The target is a YafQ family toxin from a type II toxin-antitoxin system of Gammaproteobacteria, possibly a single domain: MRTIERSSAFKKDWKRVLANPRHKQIESQLVPVLERLVQDLHLEDSLRDHGLVGNWNGYRECHIKPDLLLIYSVQIDGVLRLARIGSHSELF

The starting binder is a nanobody of 124 residues: QVQLVESGGGLVQAGGSLRLSCAASRRLYLIDVMAWFRQAPGKEREFVAKISVDDGSTTYGDSVKGRFTISRDKGKNTVYLQMDSLKPEDTAVYYCAAAYQYPDGNRVGGYDYWGQGTQVTVSS

Computed backbone of the complex, before any changes:
């Protein structure tokens, strides 16, 4: 199983998500995704998981909710790095 | 629902030791800090100790420095409190807490999860 590391930006994003009433049940939506990612399991198609390019080369994005994105990287050293979480407008 | 569950409390004579444990009902992701607080009857809940999940750094309340040691299992969200040289004034219900964000300072505010508590009673 991979170790989770969080960027400082992710920690700020997470505080914002937890404070948002739209996301009061976010843990039940996020935890199953993290469980699959730390085990290198395939994500469900509904999450629209895909690689990013450009400035985000080497990162992936999935849709925890239609407008709540998780940006992450599965690293060779056994780390799952969480880079950002938020709406498209908040992150791009 | 995630719950924190404390264990290891009990009755002990002054000068004795106890080790408290706290485990989550399921794995907690994204926790930045775990902590112990205590509350004696008629008093406000008091900070005891905290440990950073990221780097393992620890902070202690003044009344317990040198006597209590907080630790955690690497890879699990389990935290321990080793309590040595116990005094009657350590008598309290001890609560485990966890937070998504490492708090500035040692206040009860800012913790996202709390246990139900375990009683520690220190007799003279």
């Amino acid at each position: 199983m991979r170790t989770i590391e969080r960027s400082s930006a992710f920690k700020k994003d997470w505080k914002r998500v937890l404070a948002n009433p739209r996301h009061k049940q976010i843990e039940s939506q996020l935890v199953p995704v993290l469980e699959r990612l730390v085990q290198d399991l395939h994500l469900e198609d509904s999450l629209r998981d895909h690689g990013l390019v450009g400035n985000w080369n080497g990162y992936r994005e999935c849709h925890i909710k239609p407008d709540l994105l998780l940006i992450y990287s599965v690293q060779i050293d056994g780390v799952l790095r969480l880079a950002r979480i938020g709406s498209h407008s908040e992150l791009f | 629902q995630v719950q924190l569950v404390e264990s290891g409390g009990g009755l002990v004579q002054a000068g004795g030791s106890l080790r408290l444990s706290c485990a989550a009902s399921r794995r907690l992701y994204l926790i930045d800090v775990m902590a112990w607080f205590r509350q004696a009857p008629g008093k406000e809940r008091e900070f005891v100790a905290k440990i950073s999940v990221d780097d393992g750094s620890t902070t202690y309340g003044d009344s317990v420095k040198g006597r209590f040691t907080i630790s955690r299992d690497k890879g699990k969200n389990t935290v321990y409190l080793q309590m040595d040289s116990l005094k009657p004034e350590d008598t309290a219900v001890y609560y485990c807490a966890a937070a998504y964000q490492y708090p500035d300072g040692n206040r009860v505010g800012g913790y996202d999860y709390w246990g139900q508590g375990t009683q520690v009673t220190v007799s003279s």

The site is mostly helical, comprising target F10, K11, W14, K15, L18, E27, L30, V31, L34, E35 and V38, with I4, R6 and L82 on strands and M1 in a loop. Numbering runs sequentially along each chain, not by an antibody scheme. All structures and binding outcomes here are computed, with no measured affinities behind them.

In the binder's CDR1, Y29 rests on target I4, V31, L34 and E35, and L30 on target R6, F10, W14 and L34. Target R6 hydrogen-bonds with the backbone of binder L30 and I31, and forms salt bridges with binder D32 and CDR2's D54, which also pairs with target K11. In CDR3, Y100 lies against target W14, L18 and E27, Q101 meets target K15, and both Y100 and Y113 hydrogen-bond to target E27. This design is the first running best, and each mutant is built on and compared with the running best of the moment.

There is reason to expect that I31Y+Q101V makes binding neither stronger nor weaker. Binder Y31 keeps the backbone bond to target R6 and adds a hydrogen bond to target E27, while valine leans on target K15 as glutamine did. The new bond brings no evident net benefit.

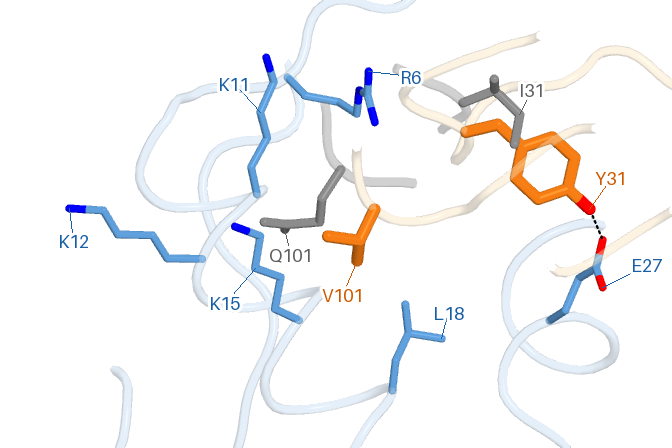
Q101V and I31Y near target R6, K15 and E27, with old side chains gray, new ones orange and target residues blue. Only one of the repeated predictions is pictured each time, with dashes for its possible hydrogen bonds; a bond that most other predictions lack is treated as absent in the text.

Q101E+Y113H is predicted to be neutral for binding. Glutamate only grazes target K15, despite their opposite charges, and the shorter histidine gives up the hydrogen bond to target E27. Both original CDR3 contacts therefore seem dispensable.

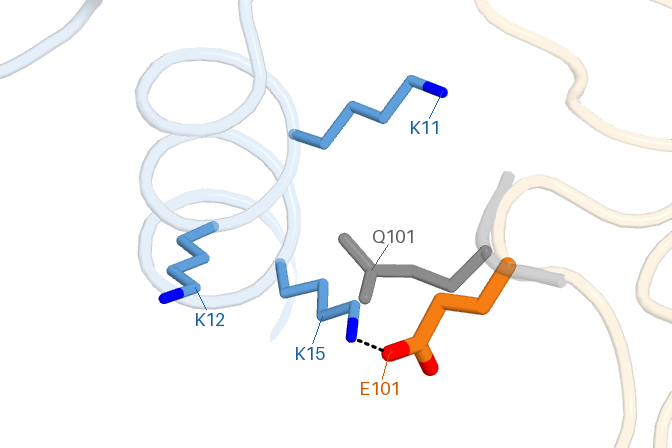
Q101E beside target K11, K12 and K15.

The D32N+Y100N mutant is modelled to engage the target less strongly than the running best. It cannot be placed reliably, so we reason from the old contacts. It removes both a charge paired with target R6 and a ring covering target W14 and L18, and either could matter.

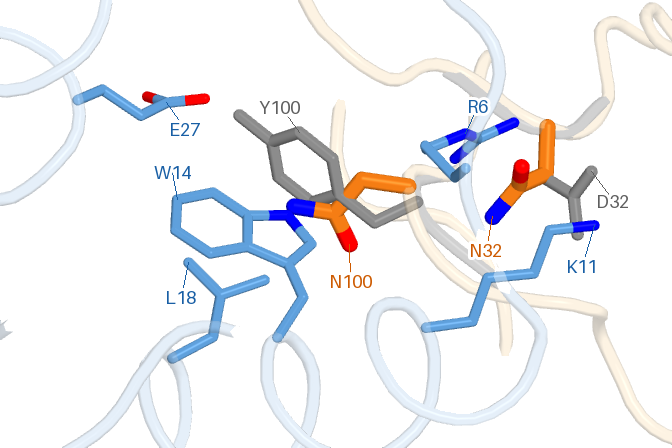
Y100N and D32N, laid onto the earlier pose, with target R6, W14, L18 and E27.

We can expect Y29D+Y100F to weaken binding, and its placement is also uncertain. Phenylalanine keeps the CDR3 ring but lacks the hydroxyl for bonding to target E27. Aspartate is probably the harsher change, bringing negative charge to greasy target I4, V31 and L34 and to acidic E35.

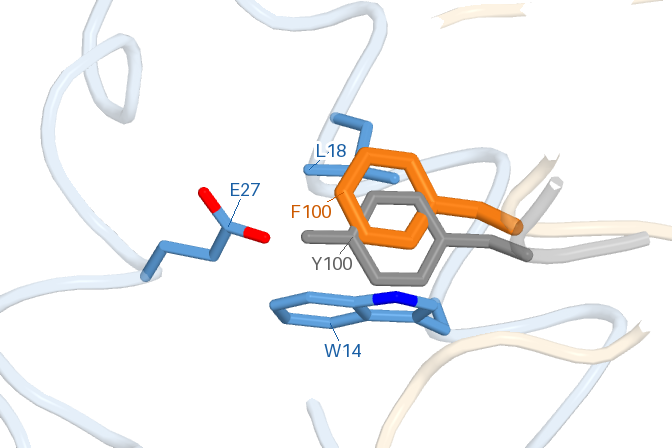
Y100F with target W14, L18 and E27.

D32Y+Y100M comes out neutral for predicted binding. Binder Y32 trades the salt bridge for packing against target R6, K11 and W14. Methionine retains target L18 and makes a backbone hydrogen bond to target W14, but loses E27. So neither the charge at 32 nor the ring at 100 appears essential when the replacements can pack.

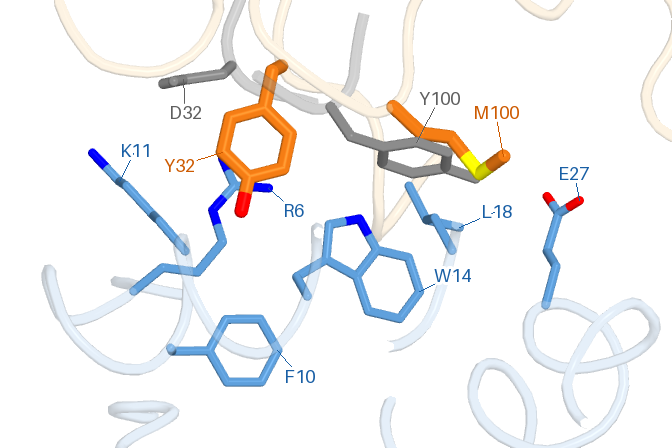
Y100M and D32Y among target R6, K11, W14 and L18.

In the prediction, Y29K+D32Q engages the target far less strongly, with no dependable bound arrangement. Lysine replaces a flat ring on a largely nonpolar patch, and glutamine cannot form a salt bridge with target R6. Since binder position 32 has already tolerated losing its charge, suspicion falls more on 29.

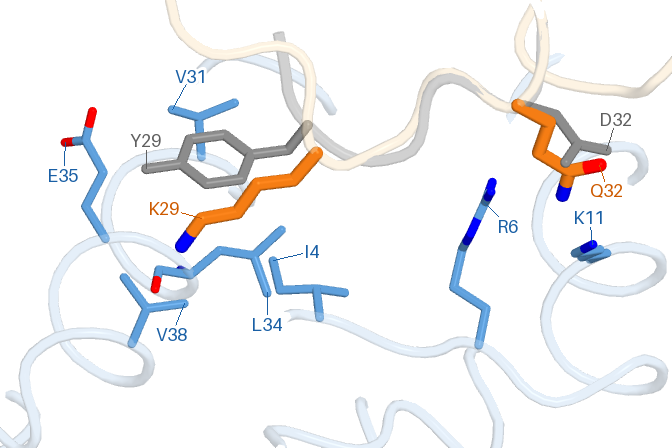
Y29K and D32Q, laid onto the earlier pose, with target I4, R6, V31 and L34.

There is reason to expect that R26A+L30Q makes binding much weaker. How it would sit is unresolved. Binder R26 only brushed target V31, whereas binder L30 lay against target F10, W14 and L34. Putting a polar amide among those hydrophobic side chains is the likelier cost.

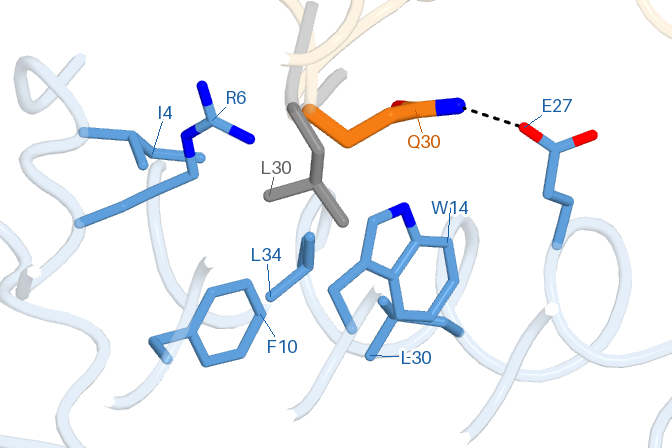
L30Q facing target F10, W14 and L34.

Y29R+L30V is predicted to be very unfavorable, and yields no trustworthy complex. Arginine brings charge to the patch around target I4 and L34, while valine, though nonpolar, is shorter than leucine and may fall short of target F10 and W14. Their effects cannot be separated.

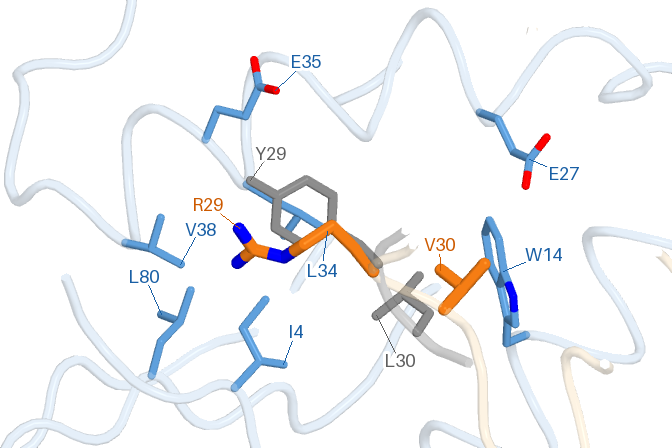
Y29R and L30V, laid onto the earlier pose, near target I4, W14, L34 and E35.

The M34I+Y100L mutant is modelled to bind about as strongly as the running best. Binder position 34, in CDR1, has no lasting target contact with either residue. Leucine at 100 behaves like methionine, touching target L18 and bonding through the backbone to target W14, which again suggests that an aliphatic side chain suffices.

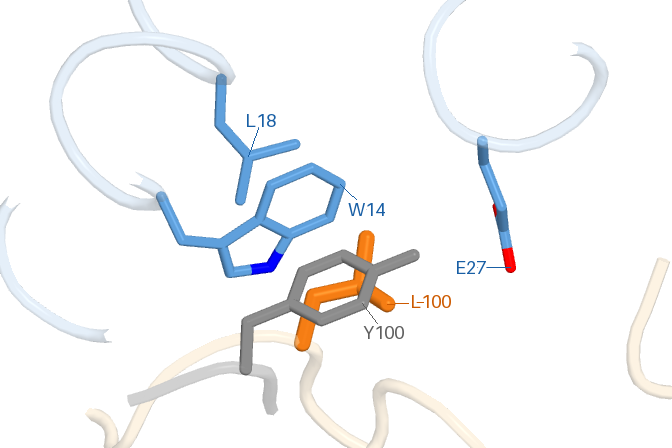
Y100L next to target W14, L18 and E27.

Y100R+R107G should, by the prediction, leave binding about unchanged. Arginine at 100 gives up the ring's packing for a salt bridge with target E27, plausibly an even exchange. Binder position 107, in CDR3, makes no persistent contact before or after.

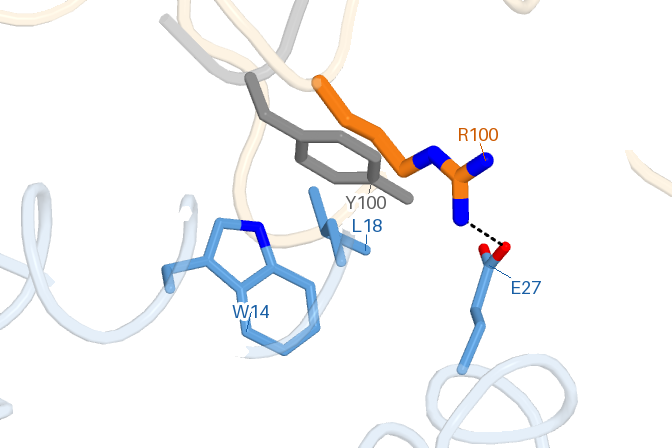
Y100R alongside target W14, L18 and E27.

Y29K+D54Q is computed to be highly unfavorable for binding. No credible placement emerges. The mutant loses the ring on target I4, V31 and L34 along with the carboxylate that paired with target R6 and K11. Lysine at 29 has now accompanied a large loss twice, so the cost of D54Q itself is unclear.

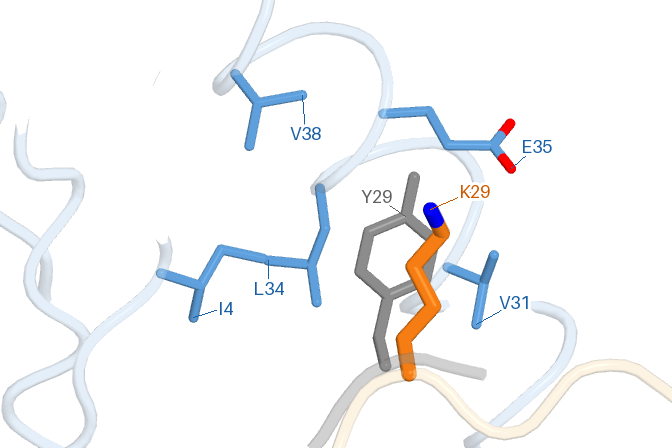
Y29K with target I4, V31, L34 and E35.

The Y29W+I31Y mutant is predicted to engage the target more strongly, and it becomes the running best. Tryptophan keeps target I4, L34 and E35, exchanges V31 for V38, and adds a backbone bond to target R6. Binder Y31 both packs against and hydrogen-bonds to target E27, and binder L30 gains a backbone bond to target W14 and contact with the target's own L30. Because I31Y appeared earlier in a neutral pair, the larger ring at 29 may be the main contributor, though the two could cooperate.

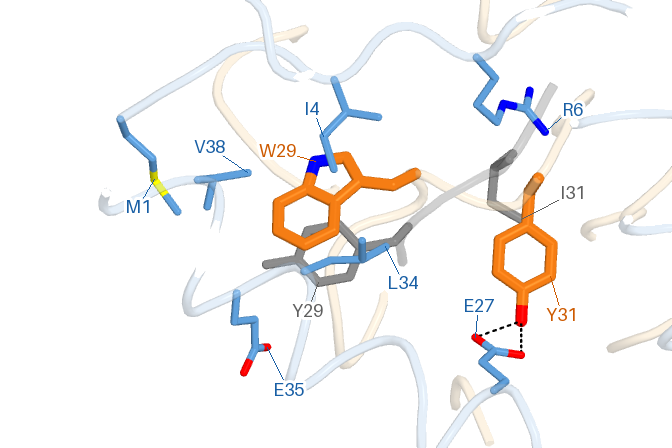
Y29W and I31Y with target I4, R6, E27, L34, E35 and V38.

There is reason to expect that R27H+Y31F weakens binding greatly. Without the hydroxyl, binder F31 loses target E27, while CDR1's H27 only skims target M1, on which arginine had rested. Binder W29 also lets go of target E35 and V38, and binder L30 of target F10. The loop seems to seat less well overall, and a regained bond from binder Y113 to target E27 does not compensate.

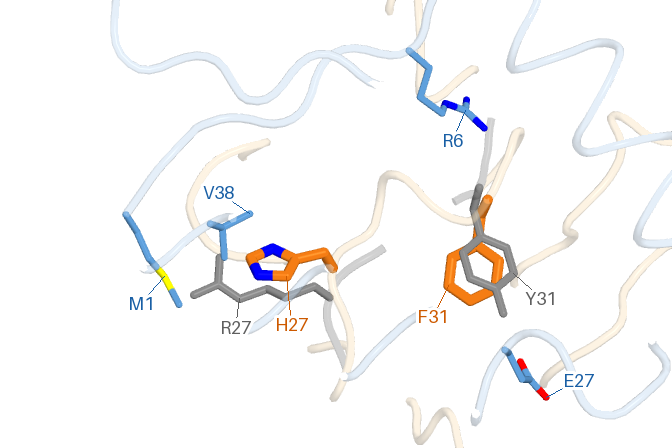
Y31F and R27H near target M1, R6, E27 and V38.

V53L+Y100R is favorable for predicted binding, and both mutations are carried forward. Binder position 53, in CDR2, has no stable target contact with either side chain. R100 keeps only the packing on target L18, and binder W29 and Y31 lose their backbone bonds to target R6. These contacts do not explain the gain.

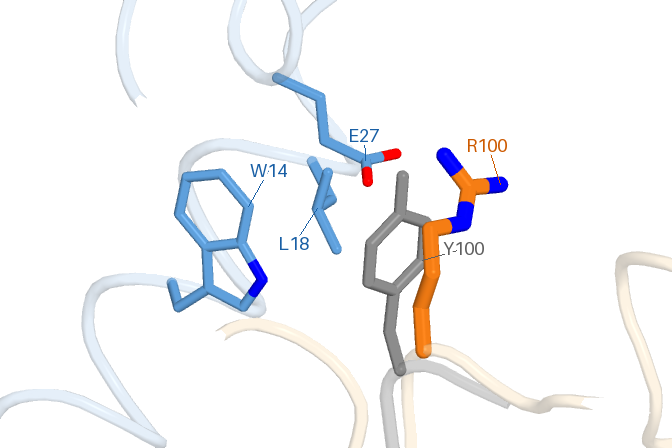
Y100R shown against target W14, L18 and E27.

The W29Y+Y31K mutant is modelled to engage the target far less strongly than the running best, and its position on the target is in doubt. Tyrosine at 29 served in the starting design but gives back tryptophan's extra surface. Lysine at 31 could in principle pair with target E27, yet it lacks the ring and may be repelled by target R6.

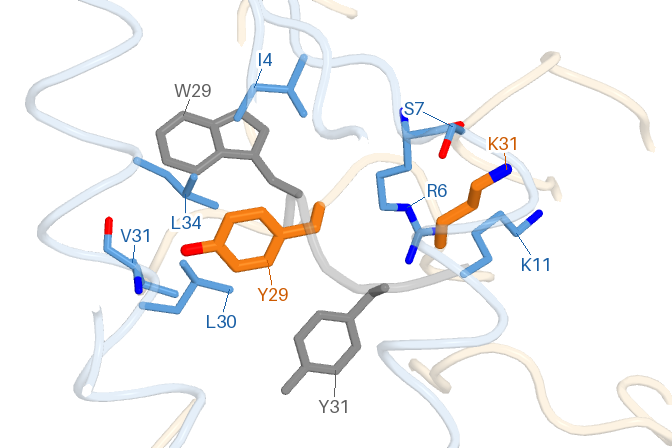
W29Y and Y31K, laid onto the earlier pose, with target I4, R6, K11 and L34.

We can expect S52D+Q101V to strengthen binding, so it becomes the running best. Binder V101 lies against target K15 as glutamine did, and binder D54 now packs on target K11 besides pairing with it. CDR2's position 52 makes no sustained target contact as serine or aspartate. The added charge might shape the loop or complement this basic part of the site, but neither mutation is tested alone.

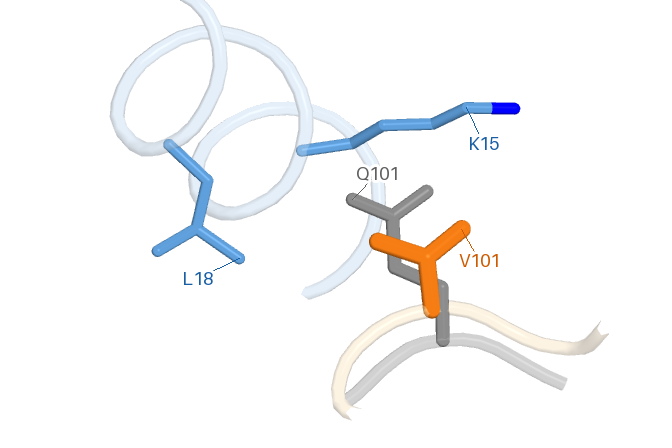
Q101V beside target K15 and L18.

L30R+D54K is predicted to be strongly unfavorable, with no convincing bound structure. Arginine puts charge where leucine nestled among target F10, W14, L30 and L34, and lysine reverses the charge facing target R6 and K11. Either mismatch could be costly.

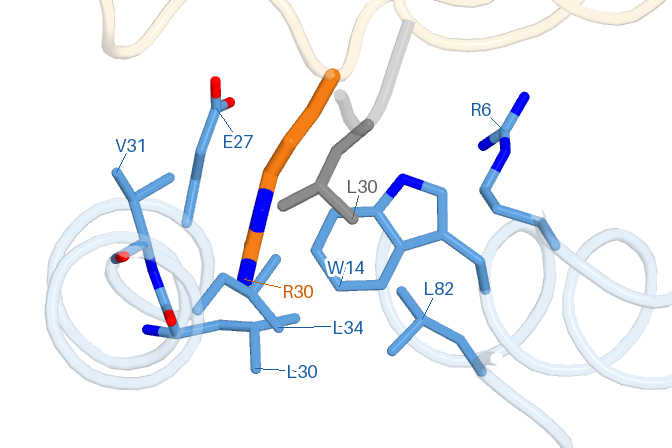
L30R, laid onto the earlier pose, among target W14, L30 and L34.

The L30W+D54E mutant is computed to bind far less strongly, again without a reliable placement. Both mutations keep the chemical class and add size. Tryptophan may overfill the space that leucine occupies, and the longer glutamate may misalign the salt bridges to target R6 and K11.

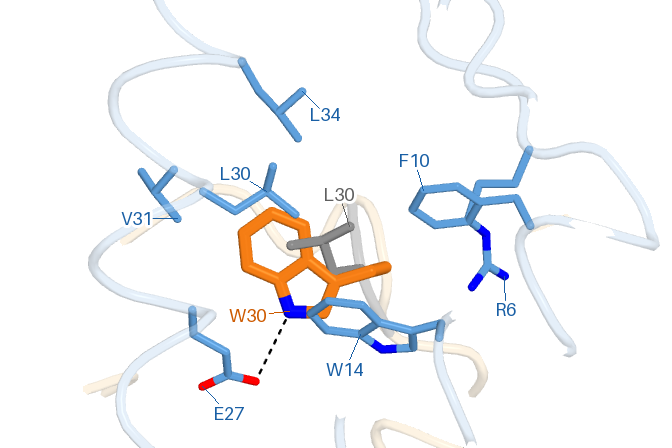
L30W with target F10, W14, L30 and L34.

The best design overall carries Y29W+I31Y+S52D+V53L+Y100R+Q101V: QVQLVESGGGLVQAGGSLRLSCAASRRLWLYDVMAWFRQAPGKEREFVAKIDLDDGSTTYGDSVKGRFTISRDKGKNTVYLQMDSLKPEDTAVYYCAAARVYPDGNRVGGYDYWGQGTQVTVSS

It is predicted to bind far better than the start, with a confidently modelled interface in which binder R26 and R100 also form salt bridges with target E27.

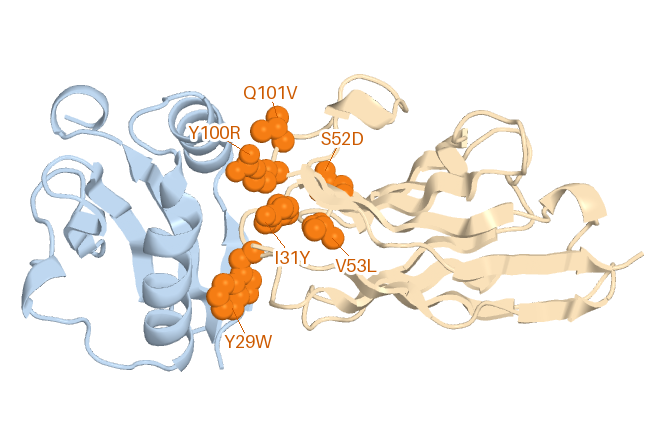
The whole final complex, with the target pale blue, the binder pale orange and side chains that differ from the start as orange spheres.

The predictions favor a hydrophobic CDR1 anchor: a large aromatic at binder position 29, preferably tryptophan, over target I4, L34 and V38, and leucine at 30 against target F10, W14 and L34. Around it they favor tyrosine at 31 toward target E27 and aspartate at 54 toward target R6 and K11. Binder position 32 accepts aspartate or tyrosine, 100 accepts tyrosine, methionine, leucine or arginine near target L18 and E27, and 101 is permissive. They argue against charge at 29, polar or differently sized residues at 30, phenylalanine or lysine at 31, and replacing D54. Every mutant changed two positions, so each of these preferences remains an inference.